The target is a MarR family DNA-binding transcriptional regulator from Amycolatopsis.

Target sequence: MSSERTELVEEVLLRSRELSTETVMFHTAISETRGLSAVESKVLDYLARFGAQTPKDLARLSGLAPASVTAMIDRLERKGIVNREPHPDDRRKILIALDLQSIASAVHLWDHLVKGMYELCDRYTDDELRTVIGFVRAATALTHESTVKLTGPTNE

Starting minibinder, 66 residues: SEKEQIRANFKAMYQYYKDLHLEWVDEVLDNADDDDDEAYEKVREATEKFNKIWERLFEELEEMLQ

This is the structural model for those sequences.
Amino acid sequence: MSSERTELVEEVLLRSRELSTETVMFHTAISETRGLSAVESKVLDYLARFGAQTPKDLARLSGLAPASVTAMIDRLERKGIVNREPHPDDRRKILIALDLQSIASAVHLWDHLVKGMYELCDRYTDDELRTVIGFVRAATALTHESTVKLTGPTNE
Amino acid sequence: SEKEQIRANFKAMYQYYKDLHLEWVDEVLDNADDDDDEAYEKVREATEKFNKIWERLFEELEEMLQ
Repeated sequence: MSSERTELVEEVLLRSRELSTETVMFHTAISETRGLSAVESKVLDYLARFGAQTPKDLARLSGLAPASVTAMIDRLERKGIVNREPHPDDRRKILIALDLQSIASAVHLWDHLVKGMYELCDRYTDDELRTVIGFVRAATALTHESTVKLTGPTNE
Repeated sequence: SEKEQIRANFKAMYQYYKDLHLEWVDEVLDNADDDDDEAYEKVREATEKFNKIWERLFEELEEMLQ
């Protein structure tokens, strides 16, 4: 591989790592702008992935004592972020679920990034975008595969 | 349009949470033996709930845009 090509490959690796870092920082900033503590953000992310949870499940997830979980749920409910719902299998139990309105109101926080990305992509041809997509998908798969090799069964 | 921007923003938010969900799925299945029926059922149930949550959110968003 030529030294010019080696330099290009090294630059791709560097810029990819920088982008990954900025993506994480953006999502952290979304949570901070919504006024969420780290624990509250973790709970909200869990609800967004796994759906409604009992207060007991949230206590297990958060590590908080039951009274602290109740206080957290009350704060999130007052902010309109969660609702209490009847449990489908036992109406005496409750589930804590994401409030749909709170998700809709958070959408605007993505305005600058999303609009900026569409404008950025307008600078490229369709073929150039296909190349970028191909690289990003392949790099994502390779990174996942590399992670599995570090943590998977072959490292007994 | 403003409505198109809102839909694009929603898709970006959805993709963020979908990526987190898929990372969790990979963790569960990577640690499971092939005959671990509980792990596979856990993933199936969680994925069904995830899809229902985001279908409901999308429907509410579209109603708000009308």

Every structure and binding outcome here is computed, and none has been measured.

## Mutant 1: N9L

What happens when N9L puts a leucine in place of an asparagine in the binder's first helix?

Result: The mutation is predicted to be strongly deleterious, so the starting design remains the current lead. N9 sits against the target's V107, W110 and V114 and hydrogen-bonds to its D111, whereas the mutant cannot be placed reliably. Leucine is similar in size but cannot make that bond, which suggests that the amide matters.

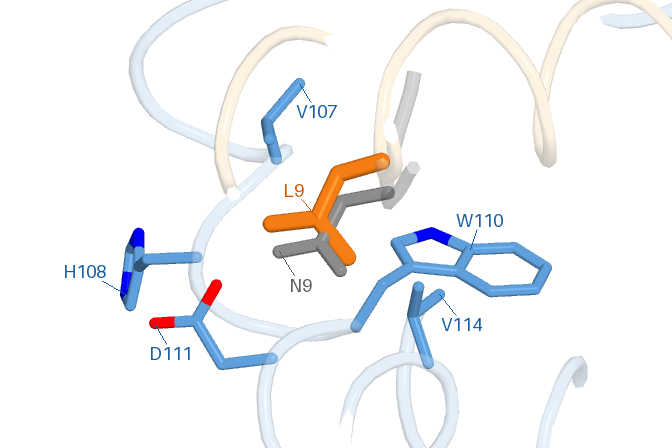
N9L beside target V107, W110, D111 and V114, with the old side chain gray, the new one orange and target residues blue. Only one of the repeated predictions is pictured each time, with dashes for its possible hydrogen bonds; the description keeps to bonds found in a majority of the models.

## Mutant 2: L57H

How does the second helix respond to a histidine, introduced by L57H?

Result: The change is expected to reduce affinity. L57 lies against the target's L100 and I103, and with histidine the binding mode becomes uncertain. A polar ring is probably a poor partner for these aliphatic side chains.

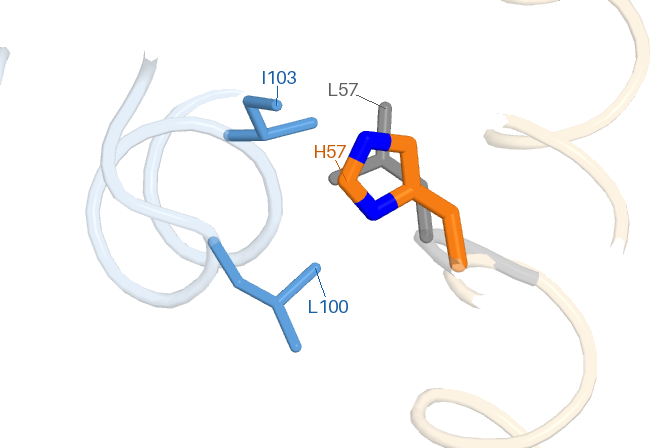
L57H, shown with target L100 and I103.

## Mutant 3: I53F

Does a larger, aromatic side chain in the second helix, I53F, make a difference?

Result: It is predicted to be neutral and is not kept. I53 contacts target G51, while phenylalanine reaches target L98 and L100 instead. Elsewhere, binder H21 trades packing against target R49 for a hydrogen bond to its backbone, and binder A46 leaves target F50. The gains and losses may simply cancel.

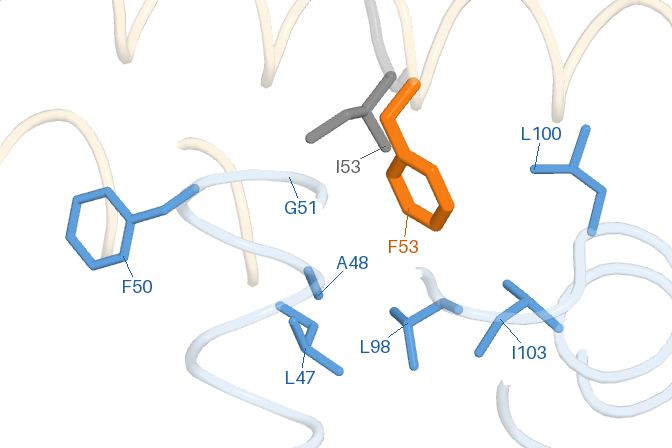
I53F among target residues including F50, G51, L98 and L100.

## Mutant 4: F10W/Y16N

What if F10W/Y16N enlarges one aromatic ring in the first helix and removes another?

Result: The calculation strongly disfavors the pair. In the current lead, F10 meets target V107, and Y16 meets target H27 and W110; the mutant yields no dependable complex. Crowding by tryptophan or loss of the tyrosine ring could each be responsible.

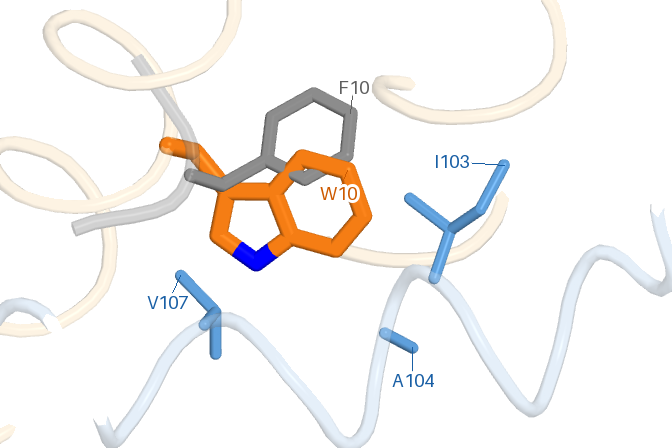
F10W near target I103, A104 and V107.

## Mutant 5: N9K

How does a positive charge fare at binder position 9, as N9K?

Result: A large drop in affinity is expected. Lysine might in principle pair with target D111, the hydrogen-bond partner of N9, but no clear bound arrangement emerges. Its long, charged chain may fit poorly where asparagine tucks against target V107, W110 and V114.

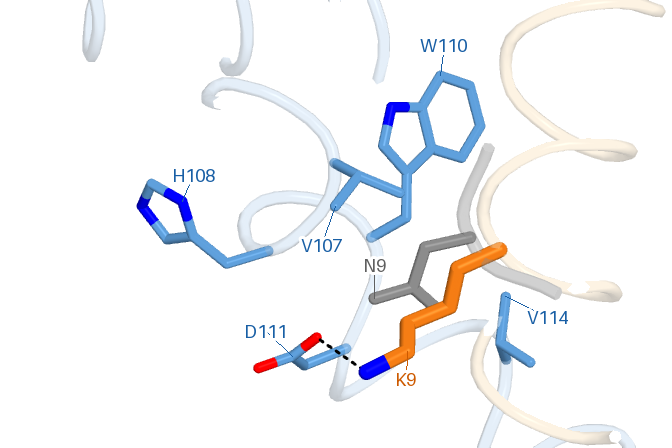
N9K with target V107, W110, D111 and V114.

## Mutant 6: W54L

What follows when W54L swaps a second-helix tryptophan for leucine?

Result: The swap is predicted to be damaging. W54 hydrogen-bonds to the backbone of target A48, and the mutant's placement is uncertain. Leucine stays hydrophobic but lacks both the indole NH and the broad ring, either of which could matter.

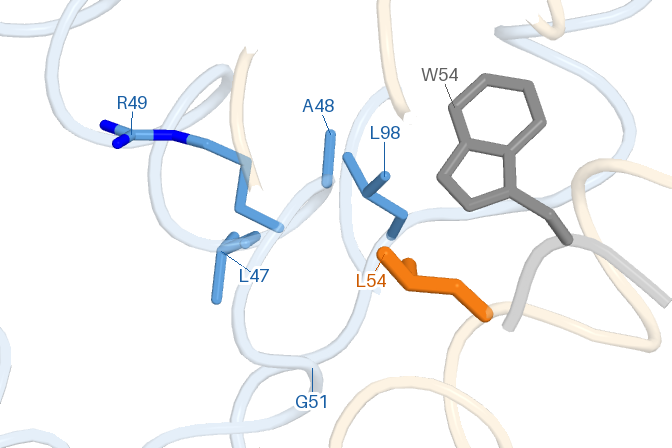
W54L, laid onto the earlier design's pose, near target L47, A48 and R49.

## Mutant 7: Q5L/E60R

What does Q5L/E60R do, with one mutation in each helix?

Result: This combination is disfavored by the calculation. Q5 rests against target K115 and E60 against target L100, but neither replacement can be located with confidence. Removing an amide or reversing a charge might be the cause, and this mutant cannot separate them.

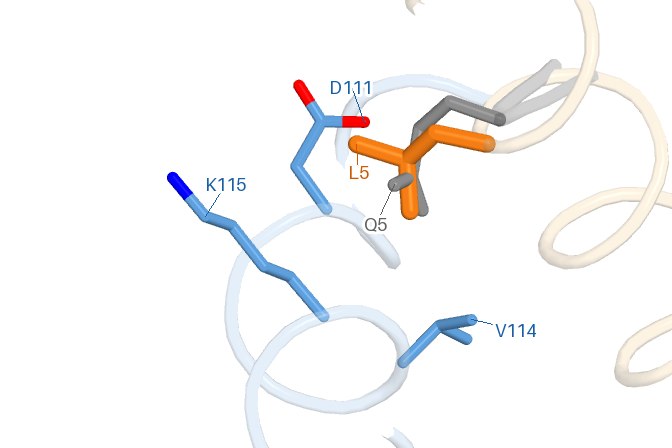
Q5L alongside target D111, V114 and K115.

## Mutant 8: E41K

What comes of reversing a charge in the second helix with E41K?

Result: The mutation is predicted to be beneficial, and this mutant becomes the current lead. Neither glutamate nor lysine makes lasting contact with the target, so the contacts do not explain the gain. A change in the acidic binder's charge balance is one possibility.

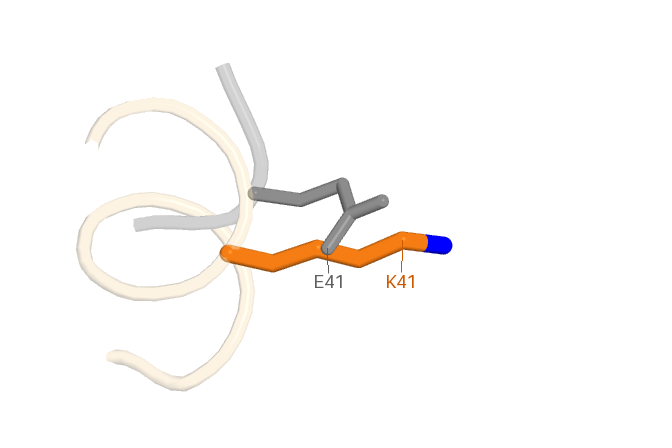
E41K, with no target residue near enough to be drawn.

## Mutant 9: A12R/N31E

With K41 in place, how does adding charges to the first helix through A12R/N31E turn out?

Result: It is expected to reduce affinity sharply. A12 lies against target W110, N31 has no steady partner, and the mutant has no trustworthy fit. Arginine may be too bulky beside the tryptophan, though a contribution from N31E cannot be excluded.

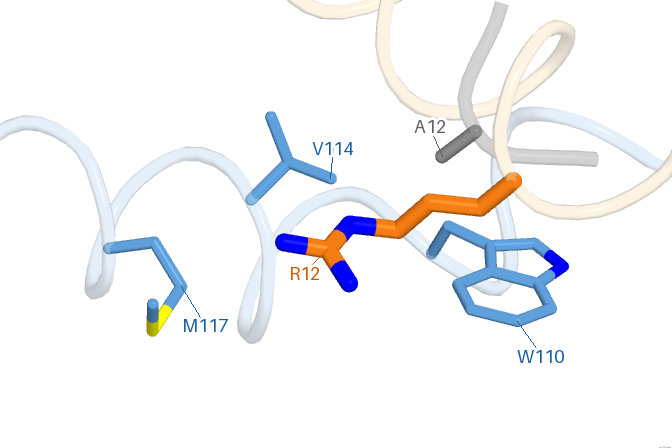
A12R near target W110, V114 and M117.

## Mutant 10: N9T

Is a small polar residue interchangeable with asparagine, as in N9T?

Result: Threonine is strongly disfavored by the calculation. In the current lead, N9 hydrogen-bonds to the backbone of target V107 and nestles among target V107, W110 and V114. The mutant's binding mode is unresolved. Polarity alone seems insufficient, perhaps because the short, branched threonine lacks the amide's reach and geometry.

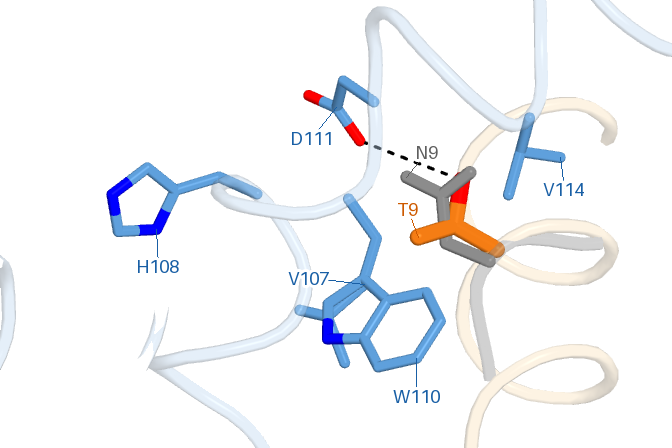
N9T beside target V107, W110, D111 and V114.

## Mutant 11: A12P

What is the effect of A12P, within the first helix?

Result: Proline is predicted to be deleterious. The contact between A12 and target W110 gives way to an uncertain complex. Proline lacks the backbone NH needed for helical hydrogen bonding, so it may distort the segment that faces W110.

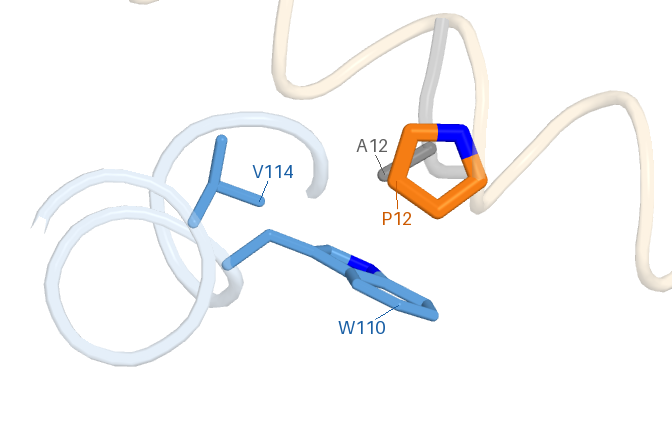
A12P with target W110 and V114.

## Mutant 12: Q5K

How does binder position 5 respond when it is changed alone, by Q5K?

Result: The prediction is a severely damaging change. Q5 lies alongside target K115, and the lysine mutant cannot be positioned reliably. Repulsion between like charges is plausible here, although it would not explain Q5L/E60R, where position 5 stays uncharged.

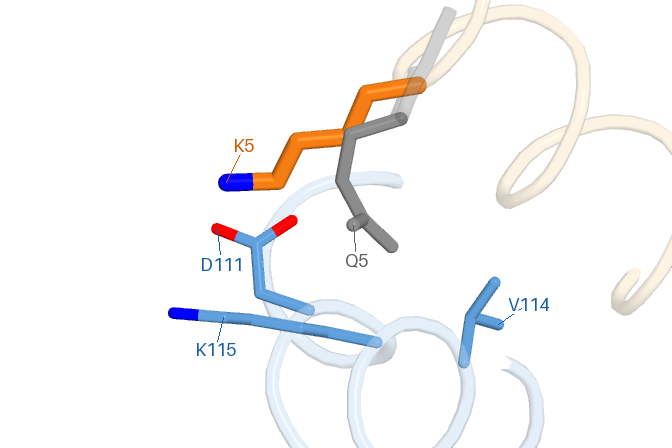
Q5K near target D111, V114 and K115.

## Mutant 13: F50Y

Does a single added hydroxyl matter, as in F50Y on the binder's second helix?

Result: It is expected to reduce affinity. Either ring lies against target R49, but the mutant loses the contacts of binder F10 with target V107 and binder K49 with target F50. Accommodating the hydroxyl may shift how the binder sits.

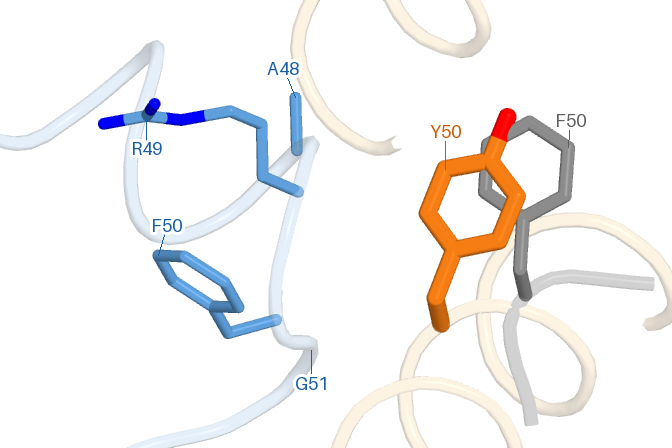
Binder F50Y beside the target's A48, R49, F50 and G51.

## Mutant 14: M13I

What happens when M13I replaces a flexible side chain in the first helix with a branched one?

Result: The mutation is predicted to be highly advantageous and joins E41K in the current lead. Isoleucine keeps methionine's contacts with target I103, V107 and W110 and adds target A106. A compact, less flexible hydrophobe probably fits this nonpolar helical surface more snugly.

Its neighbors adjust as well. Binder F10 moves from target V107 to L100 and I103, and binder W54 also gains target I103. Binder Q5 and Y16 part from target K115 and W110, respectively, so those contacts appear dispensable in this arrangement.

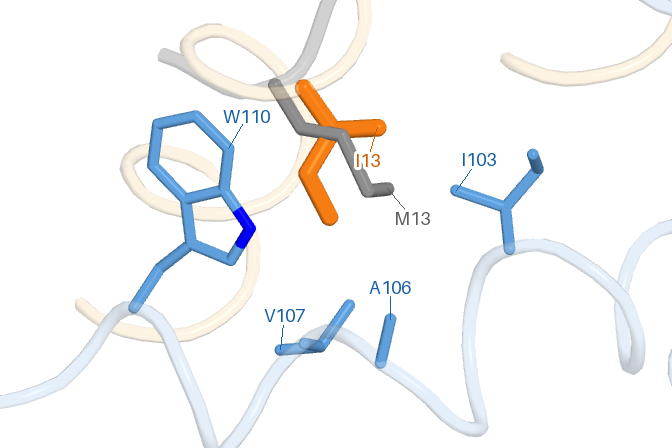
M13I among target I103, A106, V107 and W110.

## Mutant 15: N9Y

Now that the binder carries I13, what does an aromatic ring one turn away, N9Y, do?

Result: Affinity is expected to fall steeply. N9 here hydrogen-bonds to both target D111 and the target V107 backbone while touching V107, W110 and V114. With tyrosine, no convincing complex forms in the model. Like the earlier replacements, it presumably cannot match asparagine's combination of size and bonding geometry.

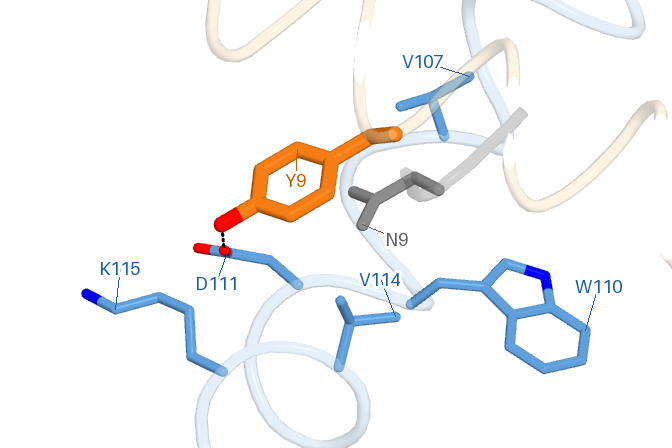
N9Y with target V107, W110, D111 and V114.

## Mutant 16: W24I

How does isoleucine fare farther along the first helix, in W24I?

Result: This mutation is predicted to be strongly deleterious. Isoleucine still reaches target F50, as tryptophan does, while the distant binder A8 loses target Y118. A broad ring probably covers the target's phenylalanine better, so keeping a contact need not mean keeping its value.

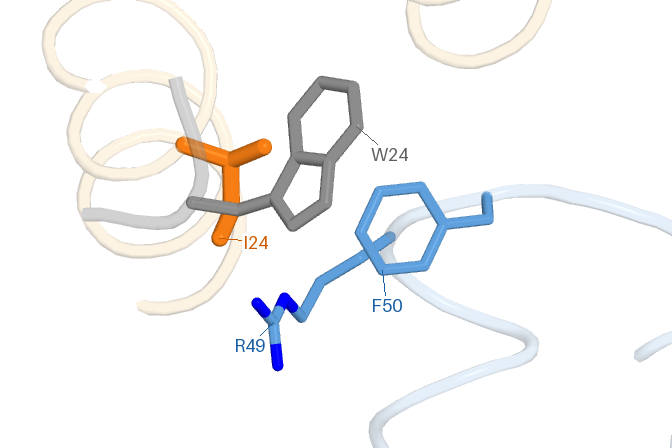
W24I beside target R49 and F50.

## Mutant 17: I13Y

What if binder position 13 takes an aromatic side chain, through I13Y?

Result: The calculation disfavors it by a wide margin. Tyrosine gains a hydrogen bond to target R34 and retains A106 and W110, but gives up target I103 and V107. Binder W54 loses target I103 too. The new bond apparently cannot repay the lost hydrophobic fit.

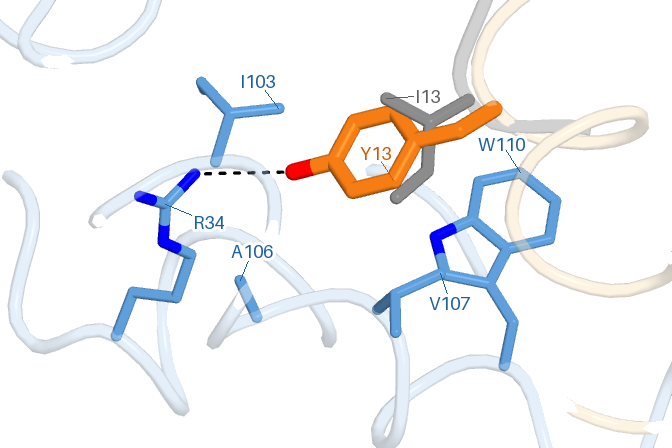
I13Y with target R34, I103, A106, V107 and W110.

## Mutant 18: A32L/L61V

What is the net effect of A32L/L61V, which enlarges a loop residue and shortens one in the second helix?

Result: Together they are predicted to be damaging. A32 grazes target P153, whereas L32 has no steady partner, and V61 only brushes the target L100 against which L61 rests. Binder N31 gains target P153, but binder F10, L20 and H21 lose their packing with target L100, D45 and R49, respectively. Looser packing around L100 may be the cost, though neither mutation is tested alone.

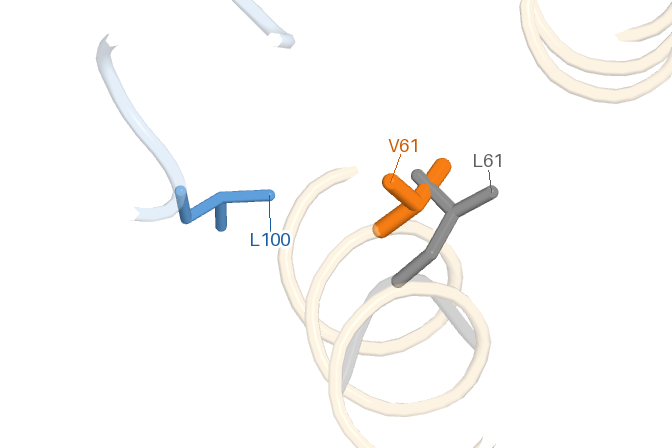
L61V next to target L100.

## Mutant 19: Q15L/I53T

What comes of Q15L/I53T, which makes the first helix more hydrophobic and the second more polar?

Result: The pair is expected to enhance affinity, and both mutations enter the current lead. Binder position 15 has no lasting target contact before or after. I53 lies against target F50 and G51, while threonine only skims G51 and A52.

Elsewhere, binder I6 gains target V107. The binder's L20 backbone now hydrogen-bonds to target R49, and binder H21 exchanges packing against R49 for a bond to its backbone. Binder A8 and L20 lose target Y118 and D45, respectively. The smaller threonine may let the binder settle differently around R49, or leucine may stabilize the first helix, but the credit cannot be divided.

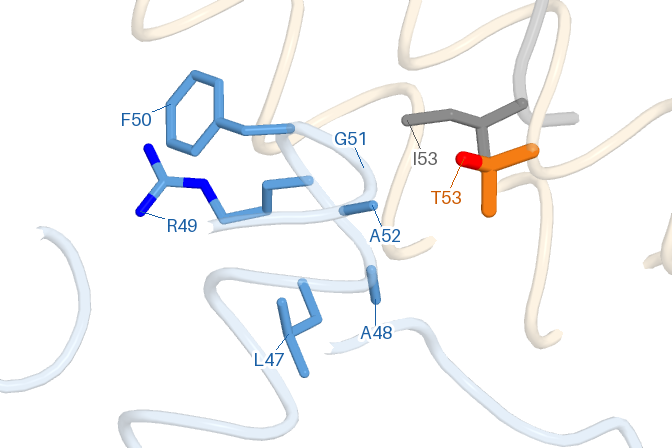
I53T near target R49, F50, G51 and A52.

## What does this target want from a binder?

The best design carries M13I/Q15L/E41K/I53T and is strongly favored over the starting design by the calculation.

Final sequence: SEKEQIRANFKAIYLYYKDLHLEWVDEVLDNADDDDDEAYKKVREATEKFNKTWERLFEELEEMLQ

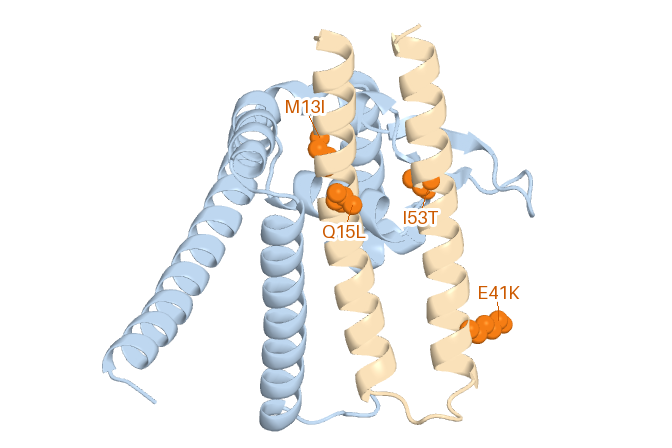
The final complex, with the target pale blue, the binder pale orange and side chains that differ from the start as orange spheres.

In this confidently modelled interface, the binder's first helix lies against the target helix bearing I103, V107 and W110. The predictions favor asparagine at binder position 9, where it bonds to target D111 and the V107 backbone, and a compact, branched hydrophobe at position 13. Around them, the small A12 meets target W110, while the binder's nonpolar I6, F10, L57 and M64 cover the patch formed by target L100, I103 and V107.

Around target residues 45 to 50, the predictions favor aromatic side chains supported by hydrogen bonds. Binder W24 meets target F50, binder F50 meets target R49, and binder W54 bonds to the target A48 backbone. Binder Y17 and H21 add bonds to target D45 and the R49 backbone, though neither is tested by mutation. Position 53 appears more permissive, and lysine is preferred to glutamate at position 41 despite having no steady contact.

The predictions argue against replacing the binder's N9, trading its W24 or W54 for smaller aliphatic residues, or introducing tyrosine at 13 or 50, histidine at 57, proline at 12 or lysine at 5. Overall, they favor close hydrophobic fit, with hydrogen bonds placed where they leave that fit intact.